Mutating a minibinder against a TonB family protein

The target is a TonB family C-terminal domain-containing protein from Hymenobacter arizonensis.

Target sequence: MPQRSDGGGKGVDTKKVYDIVELMPALPNGNGGQAISTAIQQALVLPNGEKAEGRAQVEFVVDRKGRVRDVKVLQAPSPGVGKALLAAVAKLPHFTPGMQNGETTNVRIRPFVLLAPPR

Starting minibinder: SMTARDVLEKFFYRQIKKKAKSDRDFERLKRKVGNMLDWVFEQHTPEEVRRDPNLVRKIVEDFIIVFGMKESDISEKDIRELISELRKLA

Structure prediction before any mutation:
């Protein structure tokens, strides 16, 4: 059994938002932070004609049910790219939630998103 | 040359070595450190880690949580030395 023997001795704080836990949140068919960054990049639709280069960063919480909450743009080259990043995150499927000691957790993550250079 | 990740690995390997029950357990704990650091560096640049003491303290707190340690298991002196080592990386 993956649970502790008594199930109650060292439980997680269900109200706390953790930054790193034993098993981090995961997308369907994707593992690790690279898969999350790639999913955001693939969902990204820049405003008509806008091109962006470099790197952006977003922050959000994956709650204990795998839902995305509290989305913020930490770094973007323009407000337009920032708005596009928020929309991209909103398209992500539900996550498998983070796990610590066999219990679901709220986890805050801050993926970097590589912006493609113009063609 | 040594990277920010190399410095953190060395520091955390010393901590888990104190708690490992066998060589096999130590190898398992080392892999767990590697997984934790993958997430650290997928969310922070090496420059942030080298230059921000508050971030380093948070990473140590995350280590304590992930590995089920006590705060007293890692001394303030050790944390200050870690911060100093990271600051010296070129």
């Amino acid at each position: 059994m993956p649970q502790r023997s008594d199930g109650g001795g060292k439980g997680v704080d269900t109200k706390k938002v953790y930054d790193i836990v034993e098993l981090m949140p995961a997308l369907p068919n994707g593992n690790g932070g690279q898969a999350i960054s790639t999913a955001i990049q693939q969902a990204l639709v820049l405003p008509n004609g806008e091109k962006a280069e470099g790197r952006a960063q977003v922050e959000f919480v994956v709650d204990r049910k795998g839902r995305v909450r509290d989305v913020k743009v930490l770094q973007a080259p323009s407000p337009g790219v920032g708005k596009a990043l928020l929309a991209a995150v909103a398209k992500l499927p539900h996550f498998t939630p983070g796990m610590q000691n066999g219990e679901t957790t709220n986890v805050r993550i801050r993926p970097f998103v590589l912006l493609a250079p113009p063609r | 040359s040594m990277t920010a990740r190399d410095v953190l690995e060395k520091f955390f390997y010393r901590q888990i070595k104190k708690k490992a029950k066998s060589d096999r357990d130590f190898e398992r704990l080392k892999r767990k450190v590697g997984n934790m650091l993958d997430w650290v560096f997928e969310q922070h640049t090496p420059e942030e880690v080298r230059r921000d003491p508050n971030l380093v303290r948070k990473i140590v707190e995350d280590f304590i949580i992930v590995f089920g340690m006590k705060e007293s298991d890692i001394s303030e002196k050790d944390i200050r030395e870690l911060i100093s080592e990271l600051r010296k990386l070129a």

Every structure and every change in binding described here is a computational prediction, unconfirmed by measurement.

The first mutant is Val66→Ala, in the binder's fourth helix, where valine rests against Ile20 and Val21 in a target loop. The predicted verdict is a severely impaired binder. The mutant cannot be placed on the target with confidence. Alanine lacks valine's two methyl branches, which probably supply important hydrophobic contact here. The starting sequence remains the working design.

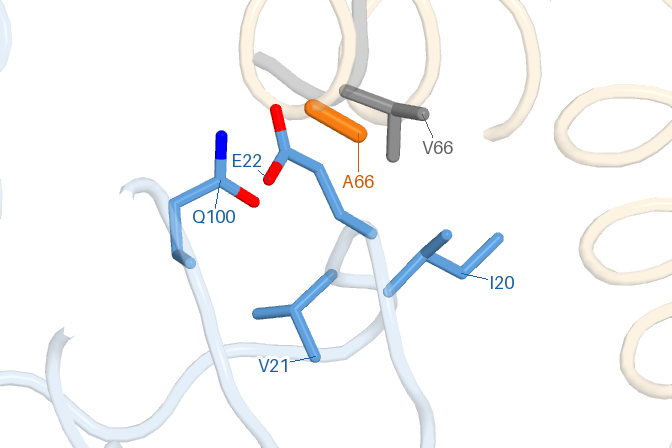
Val66→Ala near target Ile20 and Val21, with the old side chain gray, the new one orange and target residues blue. Here and below, any dashes link polar atoms that lie close in one sampled model; the text follows the consensus of the predictions, so the two can differ.

Val40→Met changes a residue in the binder's second helix that only grazes the target's Ile20. With it in place, the binder is expected to bind worse. Methionine finds no lasting partner on the target, and its longer chain may fit poorly in the space valine occupies. Valine stays.

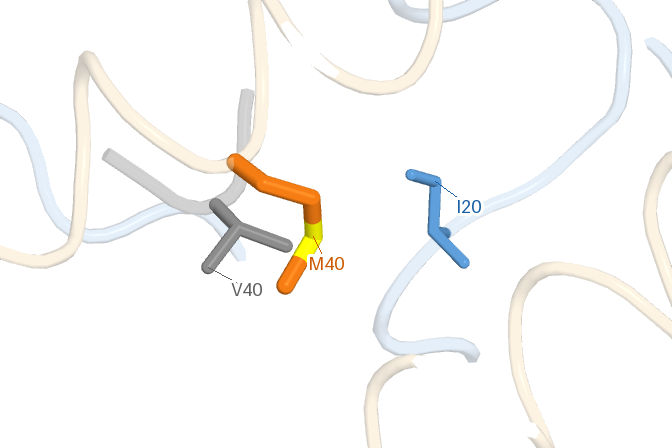
Val40→Met beside target Ile20.

Val40→Gly removes that same side chain and its light touch on the target's Ile20. Predicted affinity decreases, and no reliable complex emerges. So slight a contact hardly explains the loss, but glycine's flexibility may weaken the helix. The mutation is dropped.

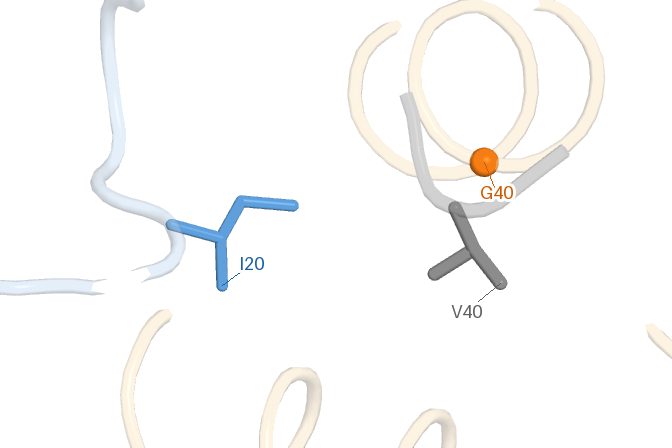
Val40→Gly beside target Ile20.

Glu42→Gln acts farther along the second helix, where glutamate lies against the target's Gly33 and hydrogen-bonds to its backbone. If we introduce it, we see looser predicted binding. Glutamine still touches Gly33 but loses the bond, perhaps because a neutral amide is a weaker acceptor than a carboxylate. The binder's Gln43 also loses its hydrogen bonds to target Gln57 and Arg110, and its Ile65 leaves target Tyr18. Glutamate stays.

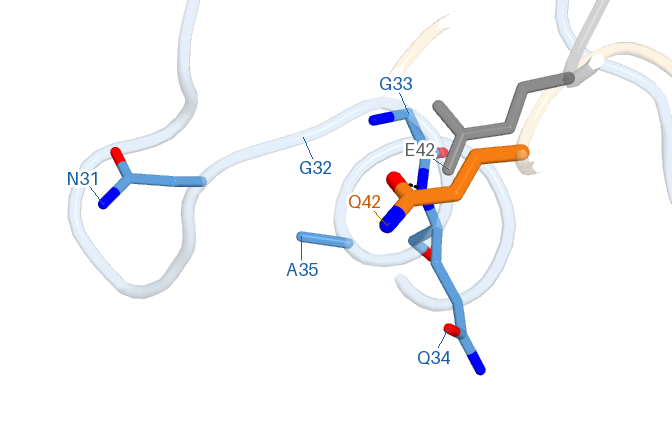
Glu42→Gln near target Gly32, Gly33 and Gln34.

The next mutant is Glu42→Leu + Glu48→Leu + Lys58→Leu + Val66→Ile. Glu42 bonds to the target's Gly33, while Glu48, in the third helix, has no regular partner. In the fourth helix, Lys58 forms a salt bridge with target Asp19, and Val66 meets target Ile20 and Val21. Swapped into the working design, the set sharply impairs predicted binding and leaves the binder's placement uncertain. Leucine can replace neither the hydrogen bond nor the salt bridge, but no single mutation can be blamed. None is kept.

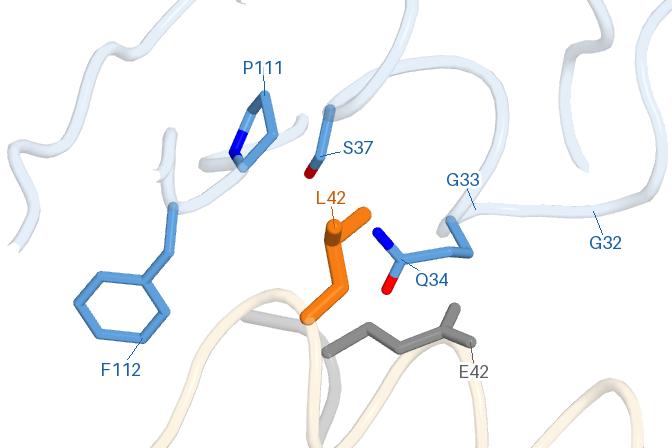
Glu42→Leu near target Gly33, Ser37 and Pro111.

Glu42→Phe puts an aromatic ring in place of the glutamate bonded to the target's Gly33. According to the prediction, it makes the binder far better at holding the target. Phenylalanine lies across target Gly33, Ser37 and Pro111, and the binder's Ile65 gains a backbone hydrogen bond to target Gln100. Glycine leaves room for a flat ring and proline offers a nonpolar face, so broader packing probably outweighs the lost bond. This becomes the working design.

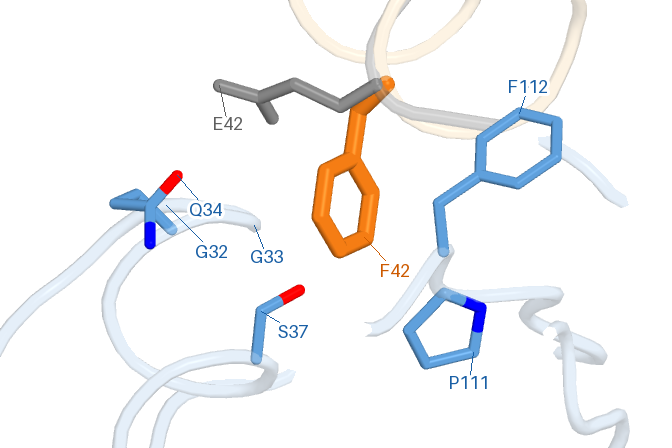
Glu42→Phe near target Gly33, Ser37 and Pro111.

Gln43→Gly alters the neighboring residue, which contacts the target's Ile109 and Arg110, hydrogen-bonds to the Arg110 backbone, and bonds through its own backbone to target Gln57. The predicted verdict is an impaired binder. Only the Gln57 bond survives. The binder's Trp39 gains target Ile20, but its Phe42 slips off Ser37. Losing the glutamine's contacts seems to go uncompensated in this setting, and the working design is unchanged.

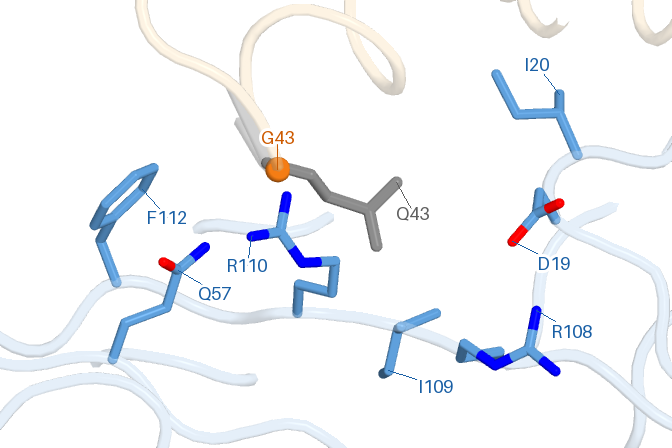
Gln43→Gly near target Gln57, Ile109 and Arg110.

Phe42→Gln + Lys58→Ala + Asp62→Tyr + Ile65→Val spans the second and fourth helices. Phe42 covers the target's Gly33, Ser37 and Pro111, and Lys58 pairs with its Asp19. Asp62 touches target Ile20 close to the like-charged Asp19, while Ile65 meets target Tyr18 and Gln100. With these in place, the binder is expected to bind far worse. No dependable arrangement is found. Removing both the ring and the salt bridge is a plausible cause, though the effects cannot be separated. The set is discarded.

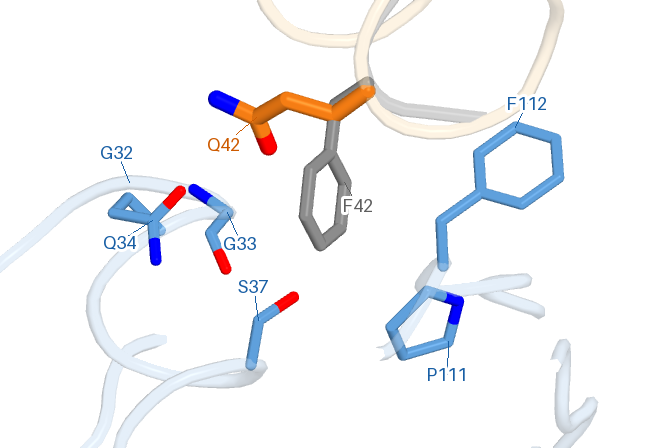
Phe42→Gln, laid onto the earlier design's pose, near target Gly33, Ser37 and Pro111.

Phe42→Val puts a small branched side chain where the ring meets the target's Gly33, Ser37 and Pro111. Predicted affinity falls steeply. Valine keeps Gly33 and Pro111 and forms a backbone-to-backbone hydrogen bond with target Phe112. Elsewhere, binder Glu48 pairs with target Arg55 and binder Trp39 reaches target Ile109, but the binder's Met36, Trp39 and Gln43 lose target Ile20, Gly32 and Ile109, respectively. The interface apparently shifts without the ring, and the new contacts do not make up for it. Phenylalanine stays.

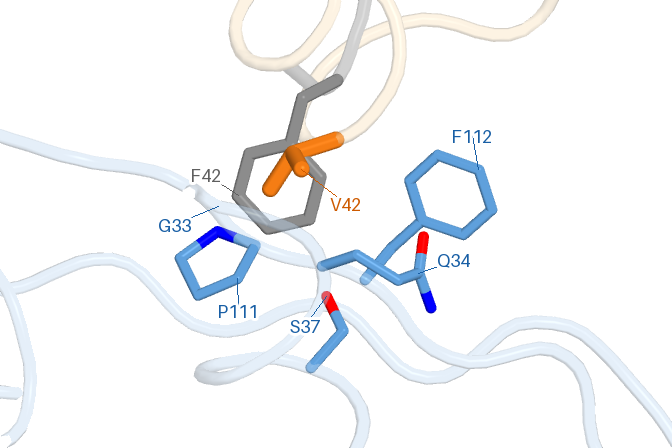
Phe42→Val near target Gly33, Pro111 and Phe112.

Asp6→Glu lengthens an acidic side chain in the binder's first helix that has no regular contact with the target. If we introduce it, predicted binding holds about steady. Glutamate makes no lasting contact either, as fits a conservative change away from the interface. It is not carried forward.

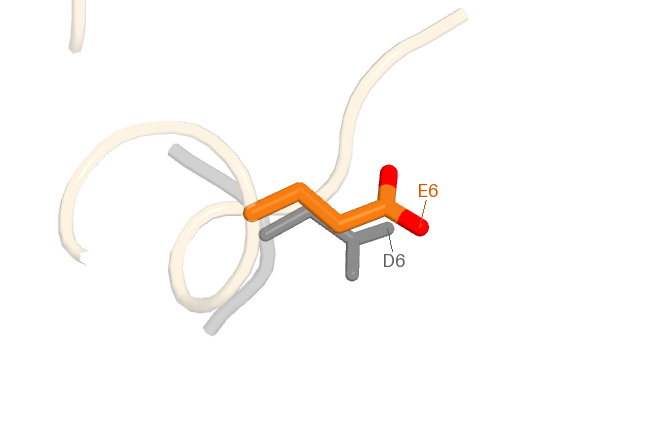
Asp6→Glu, with no target residue close enough to be drawn.

Phe42→Met offers a flexible hydrophobic chain in place of the ring on the target's Gly33, Ser37 and Pro111. Swapped into the working design, it greatly impairs predicted binding. Methionine holds on to Gly33 alone. Together with the valine mutant, this suggests that the site needs a broad, rigid shape as well as hydrophobicity. Phenylalanine is retained.

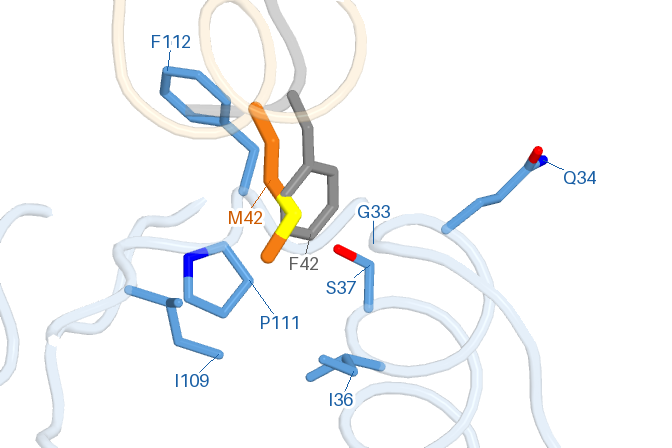
Phe42→Met near target Gly33, Ser37 and Pro111.

Glu71→Gln neutralizes a residue in a binder loop with no consistent partner on the target. According to the prediction, the binder is about as good at holding the target as before. Glutamine also stays unengaged, so this charge seems to matter little. The working design keeps glutamate.

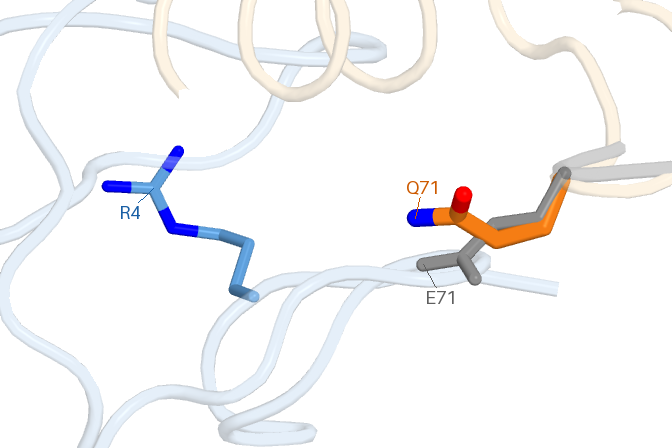
Glu71→Gln with target Arg4.

Val66→Gly strips the side chain from a residue that sits against the target's Ile20 and Val21 and, in the working design, bonds through its backbone to target Gln100. The predicted verdict is a severely impaired binder. As with alanine, no trustworthy complex emerges. Both results point to a need for hydrophobic bulk here, and glycine may loosen the helix too. Valine stays.

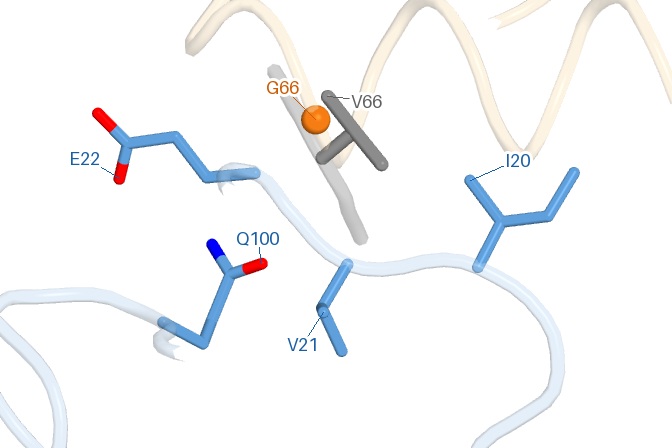
Val66→Gly near target Ile20, Val21 and Gln100.

Asp62→Ser replaces the acidic residue that touches the target's Ile20 and lies close to its Asp19. With it in place, the binder is expected to bind better. Serine keeps the Ile20 contact without the negative charge. The binder's Trp39 gains target Ile20 and its Glu61 forms a salt bridge with target Lys16, although Phe42 loses target Ser37. Relief of repulsion from Asp19 is the likely reason, and Ser62 joins the working design.

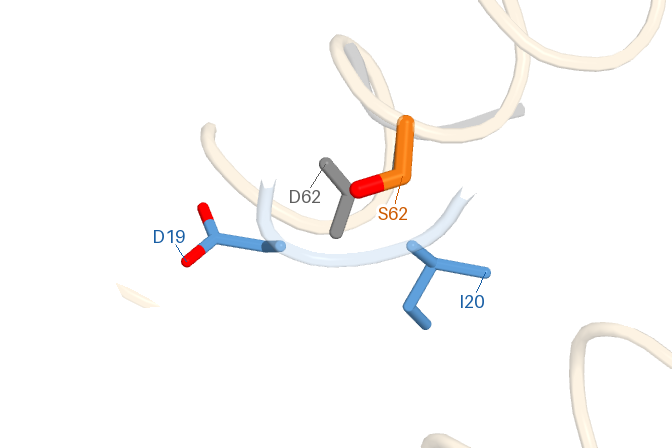
Asp62→Ser beside target Asp19 and Ile20.

The next mutant is Val40→Ile + Ile64→Phe + Ile65→Arg + Val66→Tyr. Val40 brushes the target's Ile20, and Ile64, in the fourth helix, has no regular partner. Ile65 meets target Tyr18 and Gln100, and Val66 now reaches target Ile20, Val21 and Glu22. Predicted affinity decreases greatly. Neither Ile40 nor Phe64 engages the target. Tyr66 keeps valine's contacts and adds a hydrogen bond to the Glu22 backbone. Arg65 retains Tyr18 and the backbone bond to Gln100 but brings a positive charge near target Lys16. Repulsion or crowding could be responsible, though neither is isolated. The set is dropped.

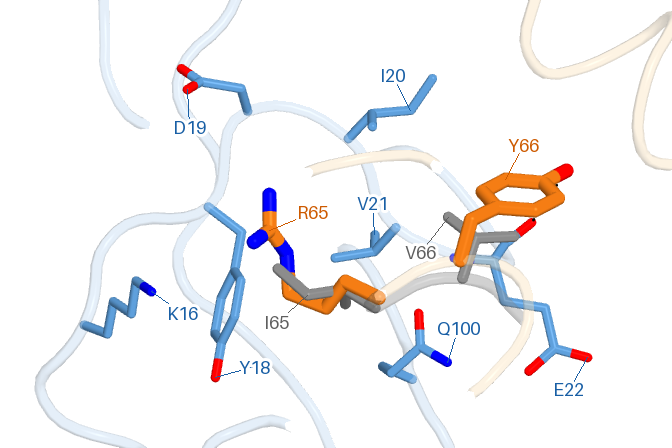
Ile65→Arg and Val66→Tyr near target Lys16, Tyr18, Ile20 and Glu22.

The next mutant is Met36→Phe + Gln43→Gly + His44→Gln + Lys58→Arg. Met36, in the second helix, touches the target's Ile20. Gln43 bonds to target Gln57 and Arg110, His44 leans on Arg110 from the following loop, and Lys58 now only just reaches target Asp19. If we introduce the set, we see tighter predicted binding. Phe36 keeps Ile20, Gly43 keeps the backbone bond to Gln57, and Gln44 lightly touches target Arg110 and Phe112. Arg58 forms a salt bridge with Asp19 despite the nearby positive charges of target Arg108 and Arg110. The binder's Val40 also settles against Ile20, and its Phe42 gains target Ile109.

The restored bridge and closer packing may explain the gain, but no one mutation can take the credit. Gln43→Gly was unfavorable alone, so either the other changes outweigh its cost or its effect depends on its neighbors. All four enter the working design.

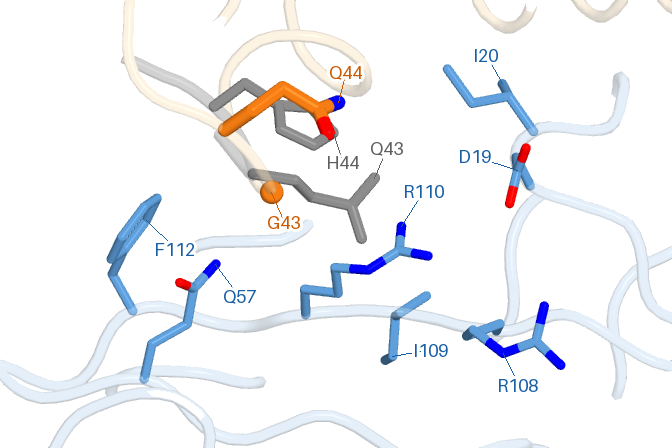
Gln43→Gly and His44→Gln near target Gln57, Arg110 and Phe112.

Lys32→Arg + Phe36→His + Arg58→Tyr + Ile65→Phe changes residues facing one target loop. Lys32, in the second helix, forms a salt bridge with the target's Glu22, and Arg58 forms another with its Asp19. Phe36 touches target Ile20, and Ile65 meets target Tyr18 and Gln100. Swapped into the working design, the set sharply impairs predicted binding. Arg32 only skims Glu22, and Tyr58 contacts Asp19 with a neutral hydrogen bond. His36 and Phe65 keep their neighbors, while the backbone bond to Gln100 passes from position 65 to the binder's Val66. Losing both salt bridges is a plausible, though unisolated, cause. None is kept.

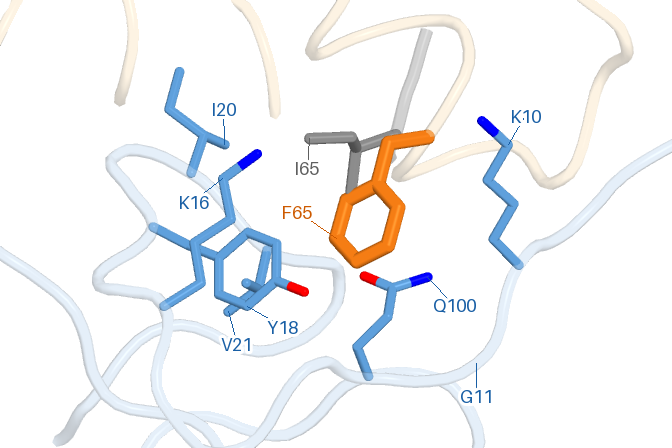
Ile65→Phe near target Tyr18 and Gln100.

The next mutant is Lys32→Leu + Phe42→Leu + Arg58→Met + Val66→Ala. Lys32 and Arg58 pair with the target's Glu22 and Asp19, Phe42 covers its Gly33, Ile109 and Pro111, and Val66 rests on its Ile20 and Val21. According to the prediction, the binder becomes far worse at holding the target. It cannot be positioned with confidence. Val66→Ala was very damaging alone and might suffice, but both bridging charges and the ring are gone too. The set is discarded.

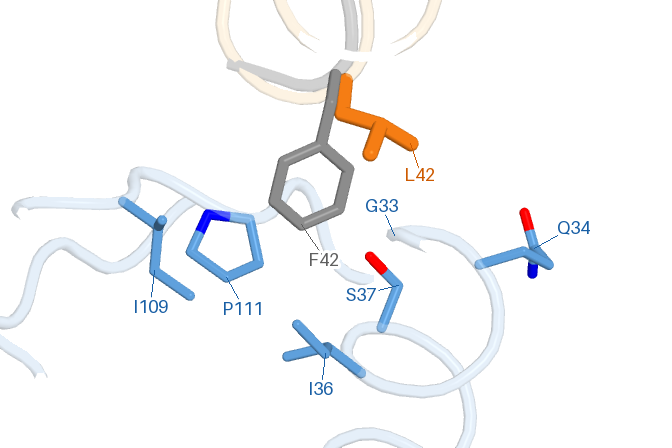
Phe42→Leu, laid onto the earlier design's pose, near target Gly33, Ile109 and Pro111.

Val40→Ala trims the valine that now lies against the target's Ile20. The predicted verdict is a roughly equivalent binder. Alanine only brushes Ile20, so close packing here seems dispensable. Unlike glycine, alanine supports a helix, and unlike methionine it needs little room, which may explain the tolerance, although those mutants were made in an earlier design. Valine stays.

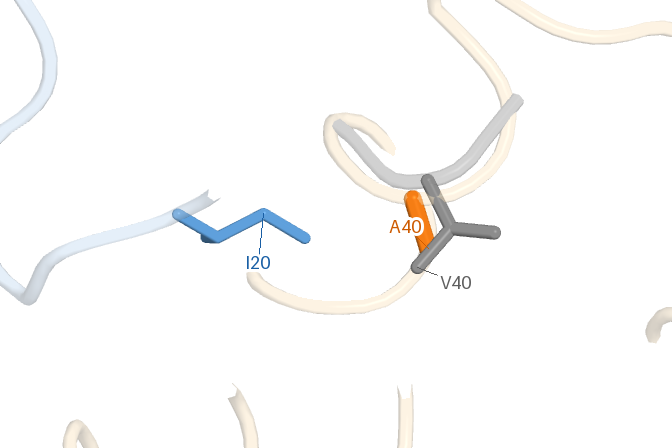
Val40→Ala beside target Ile20.

The best design overall carries Met36→Phe + Glu42→Phe + Gln43→Gly + His44→Gln + Lys58→Arg + Asp62→Ser. It is predicted to bind far better than the starting design, with a confidently modelled interface.

Final minibinder: SMTARDVLEKFFYRQIKKKAKSDRDFERLKRKVGNFLDWVFFGQTPEEVRRDPNLVRRIVESFIIVFGMKESDISEKDIRELISELRKLA

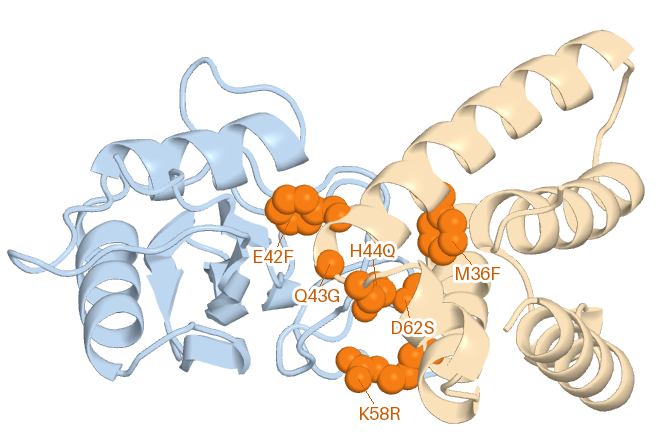
The whole final complex, with the target pale blue, the binder pale orange and side chains that differ from the start as orange spheres.

The predictions favor a binder whose second and fourth helices cover two patches of this target. At the patch formed by target Gly33, Ile109 and Pro111, they favor a flat aromatic ring at binder position 42, where phenylalanine far outperforms glutamate, valine and methionine. Nearby, binder Trp39 spans target Ile20, Met24, Gly32 and Gly33, the backbone of position 43 bonds to target Gln57, and binder Thr45 rests on target Phe112.

At the target loop from Tyr18 to Glu22, the predictions favor hydrophobic packing flanked by complementary charges. Binder Val66 covers Ile20 and Val21, Phe36 adds to the cover on Ile20, and Ile65 meets Tyr18 and Gln100. Position 40 does best with valine or alanine, and position 62 does better with a small neutral serine than with an acid. Positive side chains at binder positions 32 and 58 pair with target Glu22 and Asp19, although their importance is inferred only from combined mutants.

The changes to avoid, on these predictions, are shrinking Val66, removing the ring at 42, putting glycine or methionine at 40, and placing a negative charge beside the target's Asp19. Glycine at 43 is supported only alongside the mutations that accompanied it, and conservative changes at binder positions 6 and 71 offer no predicted gain.